Designing a nanobody against SepF

A tyrosine on a helix of the target was the landmark of this binding site, which also took in neighbouring strands and loops. The target was the cell division protein SepF from the TACK group of archaea, and the binder was a nanobody (VHH).

Target sequence: MRSESQKALYYVTSYSIKTEEDVRKVKEDVRNNFIVILRITPLLERGREITIKVINQIYEYVVSMGGDMARLGEDRIVLTPPGVRIWRDMGT

Starting nanobody: EVQLQASGGGLVQAGGSLRLSCAASRSIRRFIQMGWYRQAPGKQRELVASINPLGITDYPDSVKGRFAISRDNAENTVYLQMNSLKPEDTAVYYCNTRALGGREFWGQGTQVTVSS

The two are predicted to dock like this:
């Protein structure tokens, strides 16, 4: 008897964020144990004020649920669900 | 409870530089937004720099290119580097933070005076 395949502990996904409306999908993905790599260039192109507003909303959600968040270079951020920590090197 | 201690103000000639520091009594990783405000006599308090937990900054046009905010999570400190200072920058400078849950905390002011 073949059983249903086991679910992975975490999935990784990647996409761009452009508007405040996209925040709902990001929150849902992190809540569902996705590690999310967000390209924020489209958001940055709309202006710094909206970028800060959106990033702060995501940060507050992710940290409040026990996840983590960090920049990946200039144009991406990584978001992690609870149980996944982002290692931060003190060397540089 | 969060305490913020602002320091680094003083008297400087126009064209000069100052660096302000704002030390926090708790880890600043739990803060959503940190910033510097200033208030000149008879004027409303105005934002001059803000930084979020990912290091994304914002400045009004009046200081853009001259002021730089930065944060040091290991030292729980936020800095404001002020270059090319003008007499119009004379004010009391306050640091501020908005923590998770929305509560704001303010430091005591530090006086910056720019002579011509």
């Amino acid at each position: 008897m073949r059983s249903e395949s086991q679910k992975a502990l975490y999935y990784v996904t990647s996409y761009s964020i452009k508007t405040e409306e996209d925040v709902r999908k990001v929150k849902e993905d992190v809540r569902n144990n996705f590690i999310v790599i967000l390209r924020i260039t489209p958001l940055l192109e709309r202006g710094r004020e909206i970028t800060i507003k959106v990033i702060n909303q995501i940060y507050e959600y992710v940290v409040s649920m026990g996840g983590d968040m960090a920049r990946l270079g200039e144009d991406r951020i990584v978001l992690t669900p609870p149980g996944v920590r982002i290692w931060r090197d003190m060397g540089t | 409870e969060v305490q913020l201690q602002a320091s680094g103000g003083g008297l400087v000639q126009a064209g000069g530089s100052l660096r302000l520091s704002c030390a926090a009594s708790r880890s600043i990783r739990r803060f959503i937004q940190m910033g510097w405000y200033r208030q000149a006599p008879g004027k409303q308090r105005e934002l001059v720099a803000s930084i979020n937990p990912l290091g994304i900054t914002d400045y009004p046009d009046s200081v853009k290119g001259r002021f730089a905010i930065s944060r040091d999570n290991a030292e729980n400190t936020v800095y404001l580097q002020m270059n090319s200072l003008k007499p119009e920058d004379t004010a009391v400078y306050y640091c501020n933070t908005r923590a998770l849950g929305g509560r704001e905390f303010w430091g005591q002011g530090t006086q910056v005076t720019v002579s011509s």

All structures and binding effects here were predicted by a model, and experiments might show something different. Residues were numbered sequentially along each chain, without an antibody numbering scheme.

In the starting model, all three of the nanobody's binding loops met SepF. CDR1 lay against the target's Asn56, Glu60 and the landmark Tyr59. CDR2 ran along the same helix from Arg48 to Tyr59 and reached the strands, while CDR3 touched Glu60. In each trial a script made one or more changes to the best design so far, called the parent.

Trial 1. Our model estimated that isoleucine in place of the binder's Arg29, together with lysine in place of Leu100, greatly diminished binding. In the parent, Arg29 in CDR1 made a backbone hydrogen bond to the target's Tyr59, and Leu100 in CDR3 rested against the target's Glu60. The variant could not be placed reliably, so its contacts were unknown. A lysine near a glutamate might have looked attractive, but it replaced a nonpolar contact with a flexible, charged side chain. Either change could have caused the loss, and neither was kept.

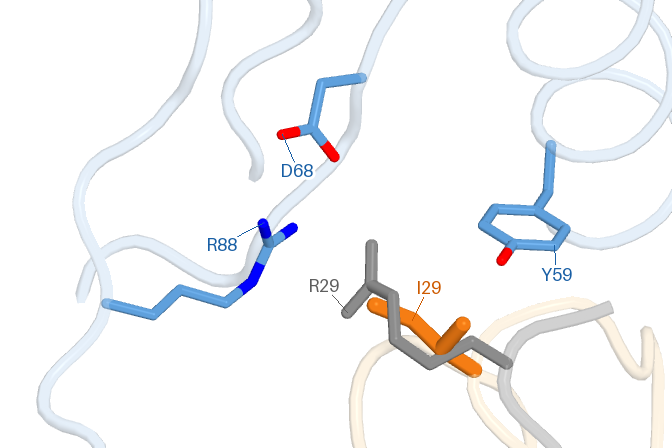
Isoleucine in place of Arg29, with the old side chain in gray, the new one in orange, and the target's Tyr59, Asp68 and Arg88 in blue. Throughout, dashed lines are the polar contacts of just the one model drawn; a bond that most other predictions lack is treated as absent in the text.

Trial 2. With valine in place of Ile32, the binder was predicted to hold the target far less firmly. Ile32 in CDR1 had nestled against the target's Asn56, Tyr59 and Glu60, and the variant gave no dependable complex. Valine kept the branched, nonpolar character and was only one carbon smaller, so the contacts did not explain so large a loss in this parent. The starting design was retained.

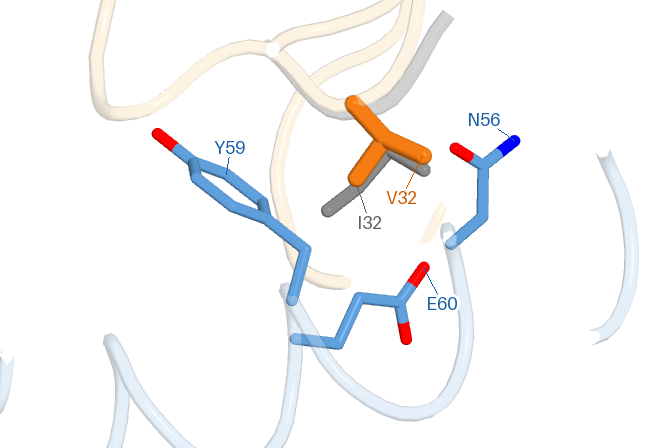
Valine in place of Ile32, beside the target's Asn56, Tyr59 and Glu60.

Trial 3. The form of the binder with glycine in place of Pro53 and tyrosine in place of Asp58 was computed to grip the target much less tightly. Both positions lay in CDR2, where Pro53 had leaned on the target's Tyr59 and Asp58 on its Arg48 and Ile52. No trustworthy arrangement emerged for the variant. Glycine may have loosened the loop while removing a side-chain contact, or tyrosine may have been too bulky, but the trial could not separate these possibilities. Both changes were dropped.

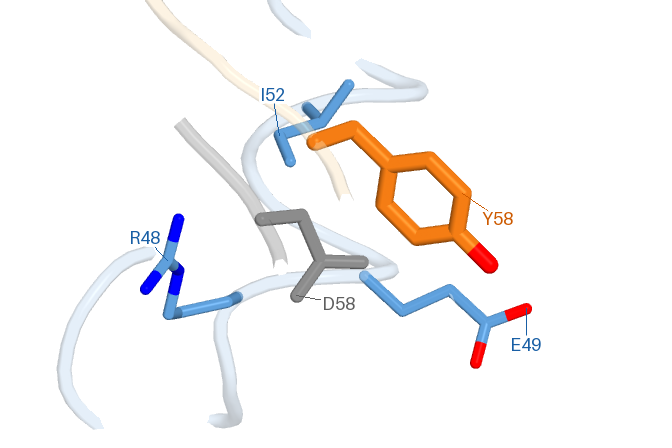
Tyrosine in place of Asp58, near the target's Arg48, Glu49 and Ile52.

Trial 4. In the variant with serine in place of Thr57 and phenylalanine in place of Leu100, the predicted interaction with the target was greatly strengthened. Ser57 in CDR2 kept the backbone hydrogen bond to the target's Arg48. Whereas Leu100 had met only Glu60 on the target, Phe100 also lay against Tyr59, Val63 and Ser64. A broad aromatic ring plausibly suited the tyrosine and valine on this stretch of helix, although this trial alone could not divide the credit. Both changes passed into the new parent.

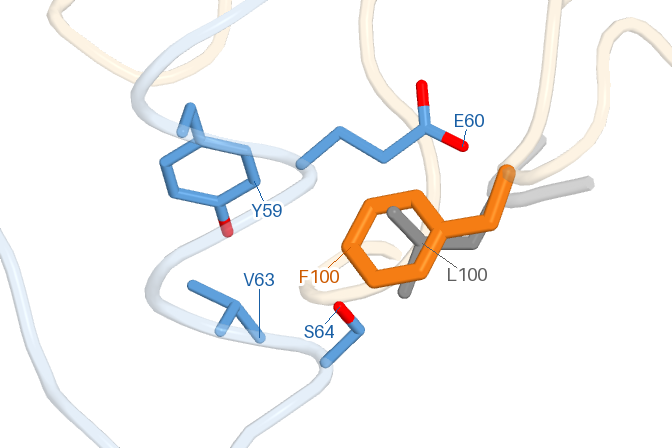
Phenylalanine in place of Leu100, with the target's Tyr59, Glu60, Val63 and Ser64.

Trial 5. Our model estimated that threonine in place of the binder's Ser57, with proline in place of Phe100, sharply diminished binding. In the parent, Ser57 had bonded to the target's Arg48 and Phe100 had covered the helix around Tyr59 and Val63, but the variant's position was uncertain. Since threonine merely restored the starting residue, proline was the likelier cause, removing the aromatic surface and constraining the CDR3 backbone. The parent stayed as it was.

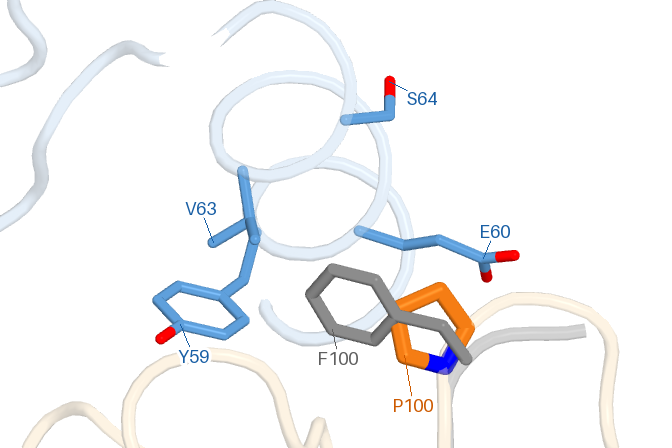
Proline in place of Phe100, with the target's Tyr59, Glu60, Val63 and Ser64.

Trial 6. With glutamine in place of both Asn52 and Asp58, the modelled binder held the target less firmly. Gln52 in CDR2 kept the hydrogen bond to the target's Asn56 and added contact with its Ile52, while Gln58 shifted from the target's Arg48 to that same isoleucine. Elsewhere in the binder, Ile32 gained a backbone hydrogen bond to the target's Asn56, Gln33 lost its bond to that residue, and Phe100 lost touch with the target's Ser64. The longer side chains may have disturbed a closely fitted polar network. Neither was carried forward.

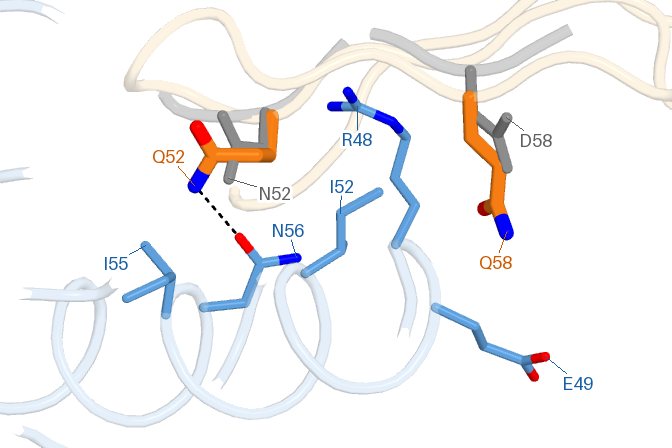
Glutamine in place of Asn52 and Asp58, near the target's Arg48, Ile52 and Asn56.

Trial 7. The binder with tyrosine in place of Phe31 and tryptophan in place of Pro53 was predicted to grip the target far less tightly. Phe31 in CDR1 had only grazed the target's Tyr59, whereas Pro53 had sat directly against it. The model could not settle on a complex for the variant. Crowding by tryptophan in a space that had held a compact proline was a reasonable inference, though the added hydroxyl at position 31 could also have mattered. The parent was kept.

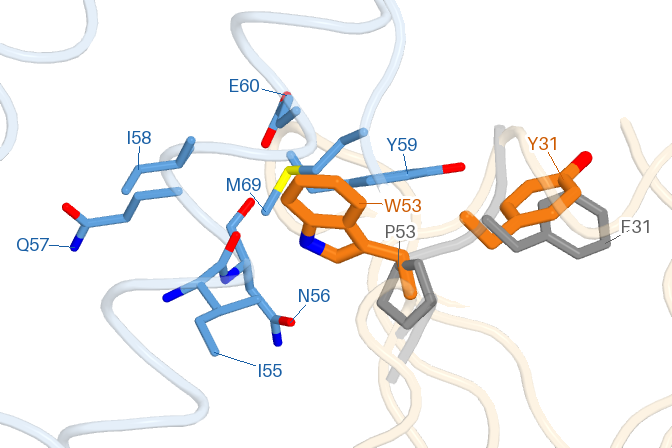
Tryptophan in place of Pro53 and tyrosine in place of Phe31, laid onto the parent's pose near the target's Asn56, Tyr59, Glu60 and Met69.

Trial 8. In the variant with tyrosine in place of Ile32 and isoleucine in place of Asn52, the computed interaction was severely weakened. Ile32 had touched the target's Asn56 and Glu60, and the binder's Asn52 had hydrogen-bonded to that same Asn56. With no reliable structure for the variant, two explanations remained open: the isoleucine side chain could not form a hydrogen bond, and tyrosine may have been too large to sit against the helix. Both changes were discarded.

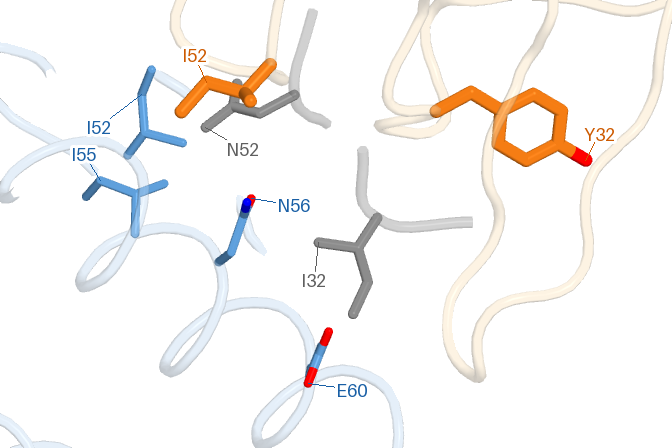
Isoleucine in place of Asn52 and tyrosine in place of Ile32, with the target's Ile52, Ile55, Asn56 and Glu60.

Trial 9. Our model estimated that valine in place of the binder's Ile32, with phenylalanine in place of Ile56, boosted binding. Val32 kept the contacts with the target's Asn56 and Glu60. In CDR2, Ile56 had touched only the target's Ile52, but Phe56 also reached Ile40, Thr51, Ile55 and Arg71, a largely nonpolar patch that probably suited the ring. The binder's Leu54 traded the target's Ile55 for Tyr59, and Phe100 drew away from the target's Ser64. Valine had been very costly in trial 2, so its effect apparently depended on the surrounding residues. Both changes entered the new parent.

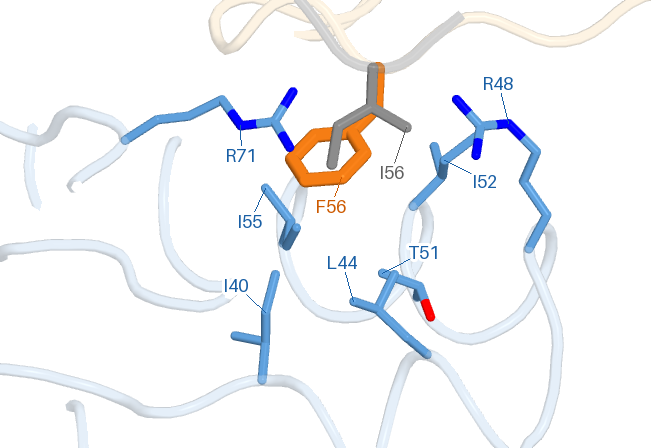
Phenylalanine in place of Ile56, among the target's Ile40, Thr51, Ile52, Ile55 and Arg71.

Trial 10. With alanine in place of Pro53, the binder was expected to hold the target more firmly. Alanine rested against the target's Tyr59 as proline had, so the contacts did not account for the gain. Perhaps it let CDR2 relax while still offering a small nonpolar side chain, a combination that neither glycine nor tryptophan had provided in the earlier paired changes. This variant became the parent.

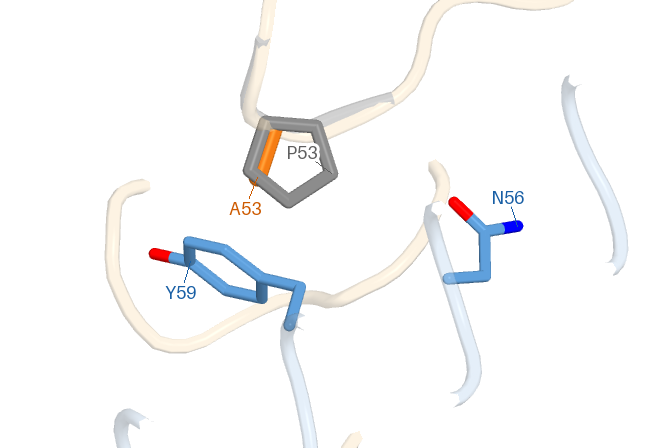
Alanine in place of Pro53, beside the target's Asn56 and Tyr59.

Trial 11. The form of the binder with threonine in place of Ser57 was modelled as gripping the target about as tightly. Both residues made the backbone hydrogen bond to the target's Arg48, which was apparently indifferent to an extra methyl group. This suggested that position 100 had driven the outcomes of trials 4 and 5. The parent kept its serine.

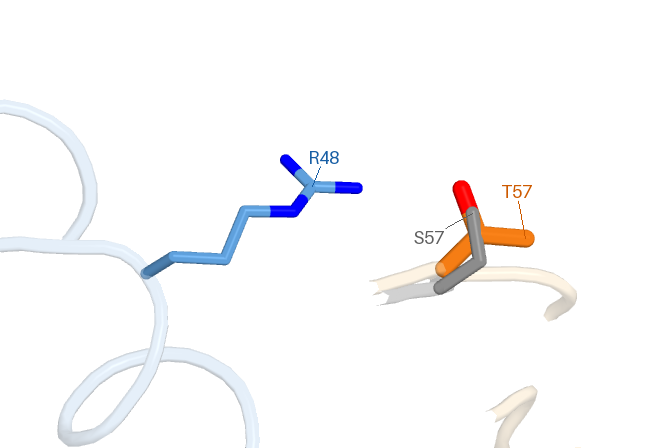
Threonine in place of Ser57, next to the target's Arg48.

Trial 12. In the variant with aspartate in place of Ser57 and asparagine in place of Asp58, the predicted interaction was essentially preserved. Asp57 retained the backbone hydrogen bond to the target's Arg48 and added a salt bridge with it. Asp58 had lain against that arginine, but Asn58 only brushed the target's Arg48, Glu49 and Ile52. Moving the negative charge along by one residue may have exchanged one benefit for another, or competition from water may have left the salt bridge worth little. Neither change was adopted.

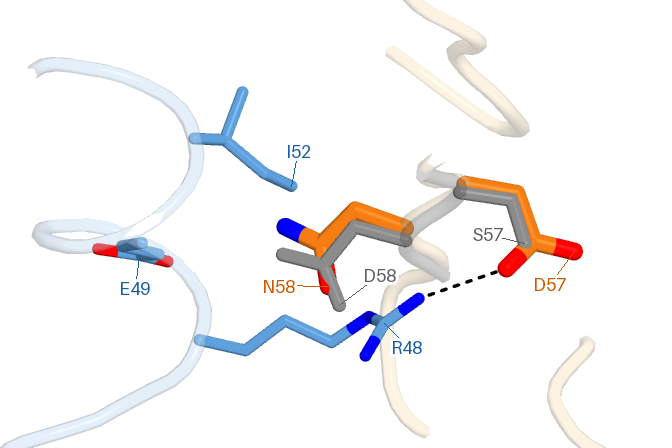
Aspartate in place of Ser57 and asparagine in place of Asp58, with the target's Arg48, Glu49 and Ile52.

Trial 13. Our model estimated that tyrosine in place of the binder's Val32 greatly diminished binding. Valine had fitted against the target's Asn56 and Glu60, and no convincing placement was found for the variant. The ring was probably too large for a position so close to the helix, and it might by itself have explained the loss in trial 8. Valine stayed.

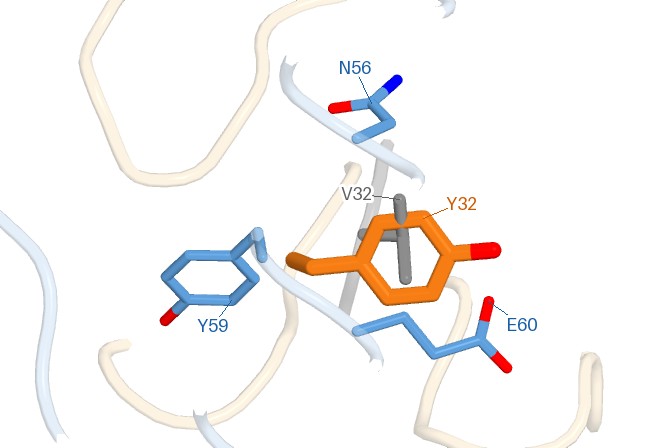
Tyrosine in place of Val32, near the target's Asn56, Tyr59 and Glu60.

Trial 14. With valine in place of Ile28, the binder was computed to hold the target about as firmly. Neither residue at this CDR1 position made a lasting contact with SepF, which probably explained why a small trim mattered so little. The parent was unchanged.

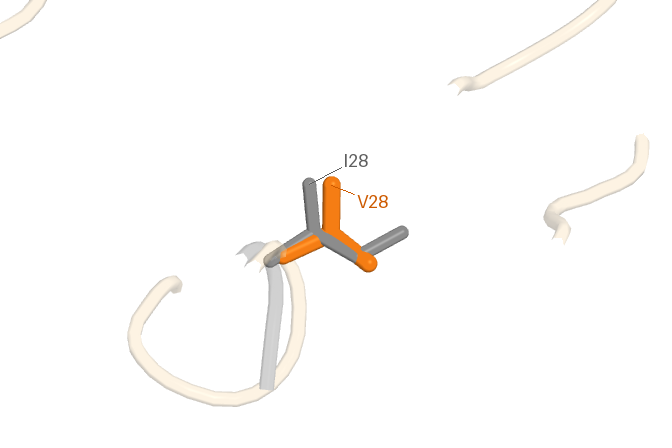
Valine in place of Ile28, with no target residue near enough to be drawn.

Trial 15. The binder with methionine in place of Phe56 and serine in place of Asp58 was predicted to grip the target roughly as tightly. Met56 still met the target's Ile52 and Ile55 but no longer reached Ile40 or Arg71. Ser58 gave up the contact with the target's Arg48 and only skimmed Ile52. Unless the changes offset each other, a large nonpolar side chain at position 56 sufficed without being aromatic, and Asp58 contributed little. The parent was retained.

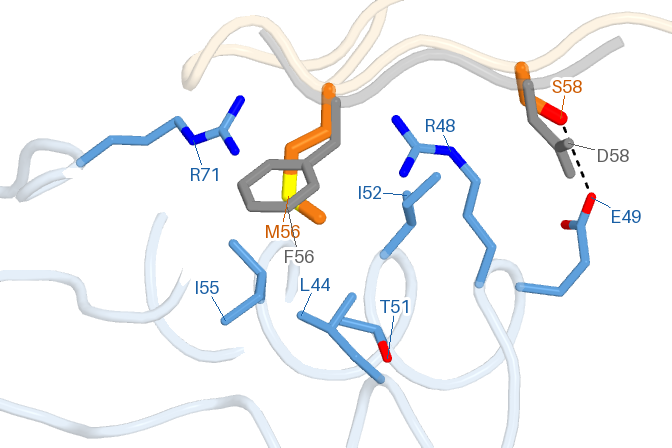
Methionine in place of Phe56 and serine in place of Asp58, with the target's Arg48, Ile52, Ile55 and Arg71.

Trial 16. In the variant with histidine in place of Phe56, the modelled interaction was greatly weakened. Phenylalanine had lain among the target's Ile40, Ile52, Ile55 and Arg71, whereas the variant could not be positioned with any certainty. Histidine kept a flat ring but brought polar nitrogens to an isoleucine-rich surface. Together with the methionine result, this suggested that nonpolar character mattered more here than ring shape. Phenylalanine was kept.

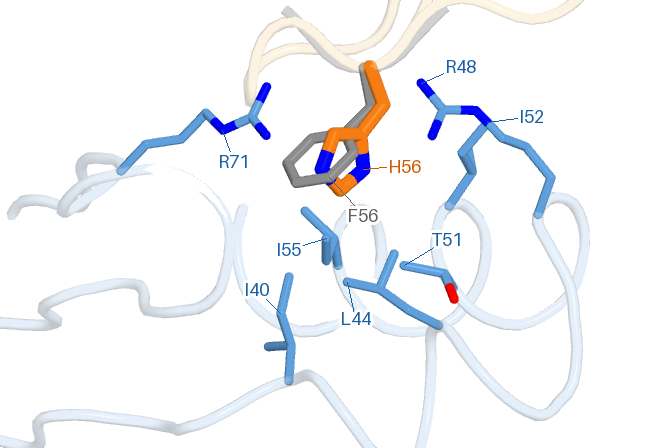
Histidine in place of Phe56, laid onto the parent's pose among the target's Ile40, Ile52, Ile55 and Arg71.

The best design overall came from trial 10. It carried valine in place of Ile32, alanine in place of Pro53, phenylalanine in place of Ile56, serine in place of Thr57 and phenylalanine in place of Leu100. It was predicted to bind far better than the starting nanobody, and its interface was modelled with confidence.

Final nanobody: EVQLQASGGGLVQAGGSLRLSCAASRSIRRFVQMGWYRQAPGKQRELVASINALGFSDYPDSVKGRFAISRDNAENTVYLQMNSLKPEDTAVYYCNTRAFGGREFWGQGTQVTVSS

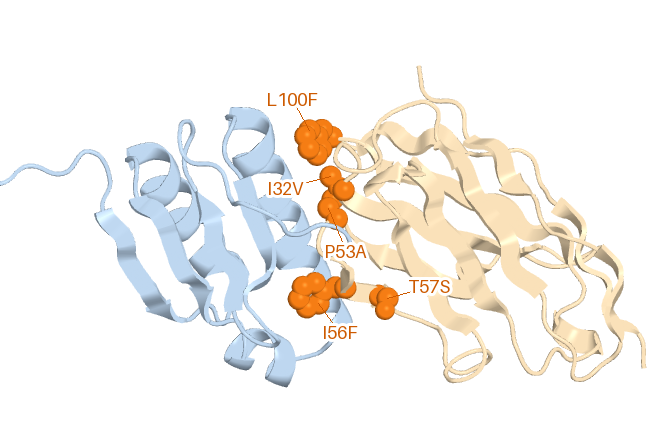
The whole final complex, with SepF in pale blue, the nanobody in pale orange and the side chains that differ from the start as orange spheres.

The predictions favored a binder with large nonpolar side chains toward both ends of the target helix. At binder position 100, phenylalanine covered the target's Tyr59, Glu60 and Val63. At position 56, phenylalanine covered the patch around the target's Ile52 and Ile55, with methionine an apparent alternative. Between them, the binder's small Ala53 sat against Tyr59, and Leu54, which was never varied, reached that tyrosine and the target's strands at Met69, Arg71 and Ile77. Binder position 32 suited a branched aliphatic residue, although valine succeeded only after other positions had changed.

The favored design also kept its polar contacts. The binder's Gln33 and Asn52 hydrogen-bonded to the target's Asn56, and backbone hydrogen bonds joined Arg29, Ser57 and Gly101 to the target's Tyr59, Arg48 and Glu60, respectively. Arg29 also formed a salt bridge with the target's Asp68, though it lay near the like charge of Arg88. Binder positions 28, 57 and 58 tolerated modest changes without gain. The predictions argued most directly against tyrosine at position 32 and histidine at 56. On the weaker evidence of paired changes, they also discouraged proline or lysine at 100, glycine or tryptophan at 53, tyrosine at 31, longer side chains at 58, and replacing Arg29 or Asn52.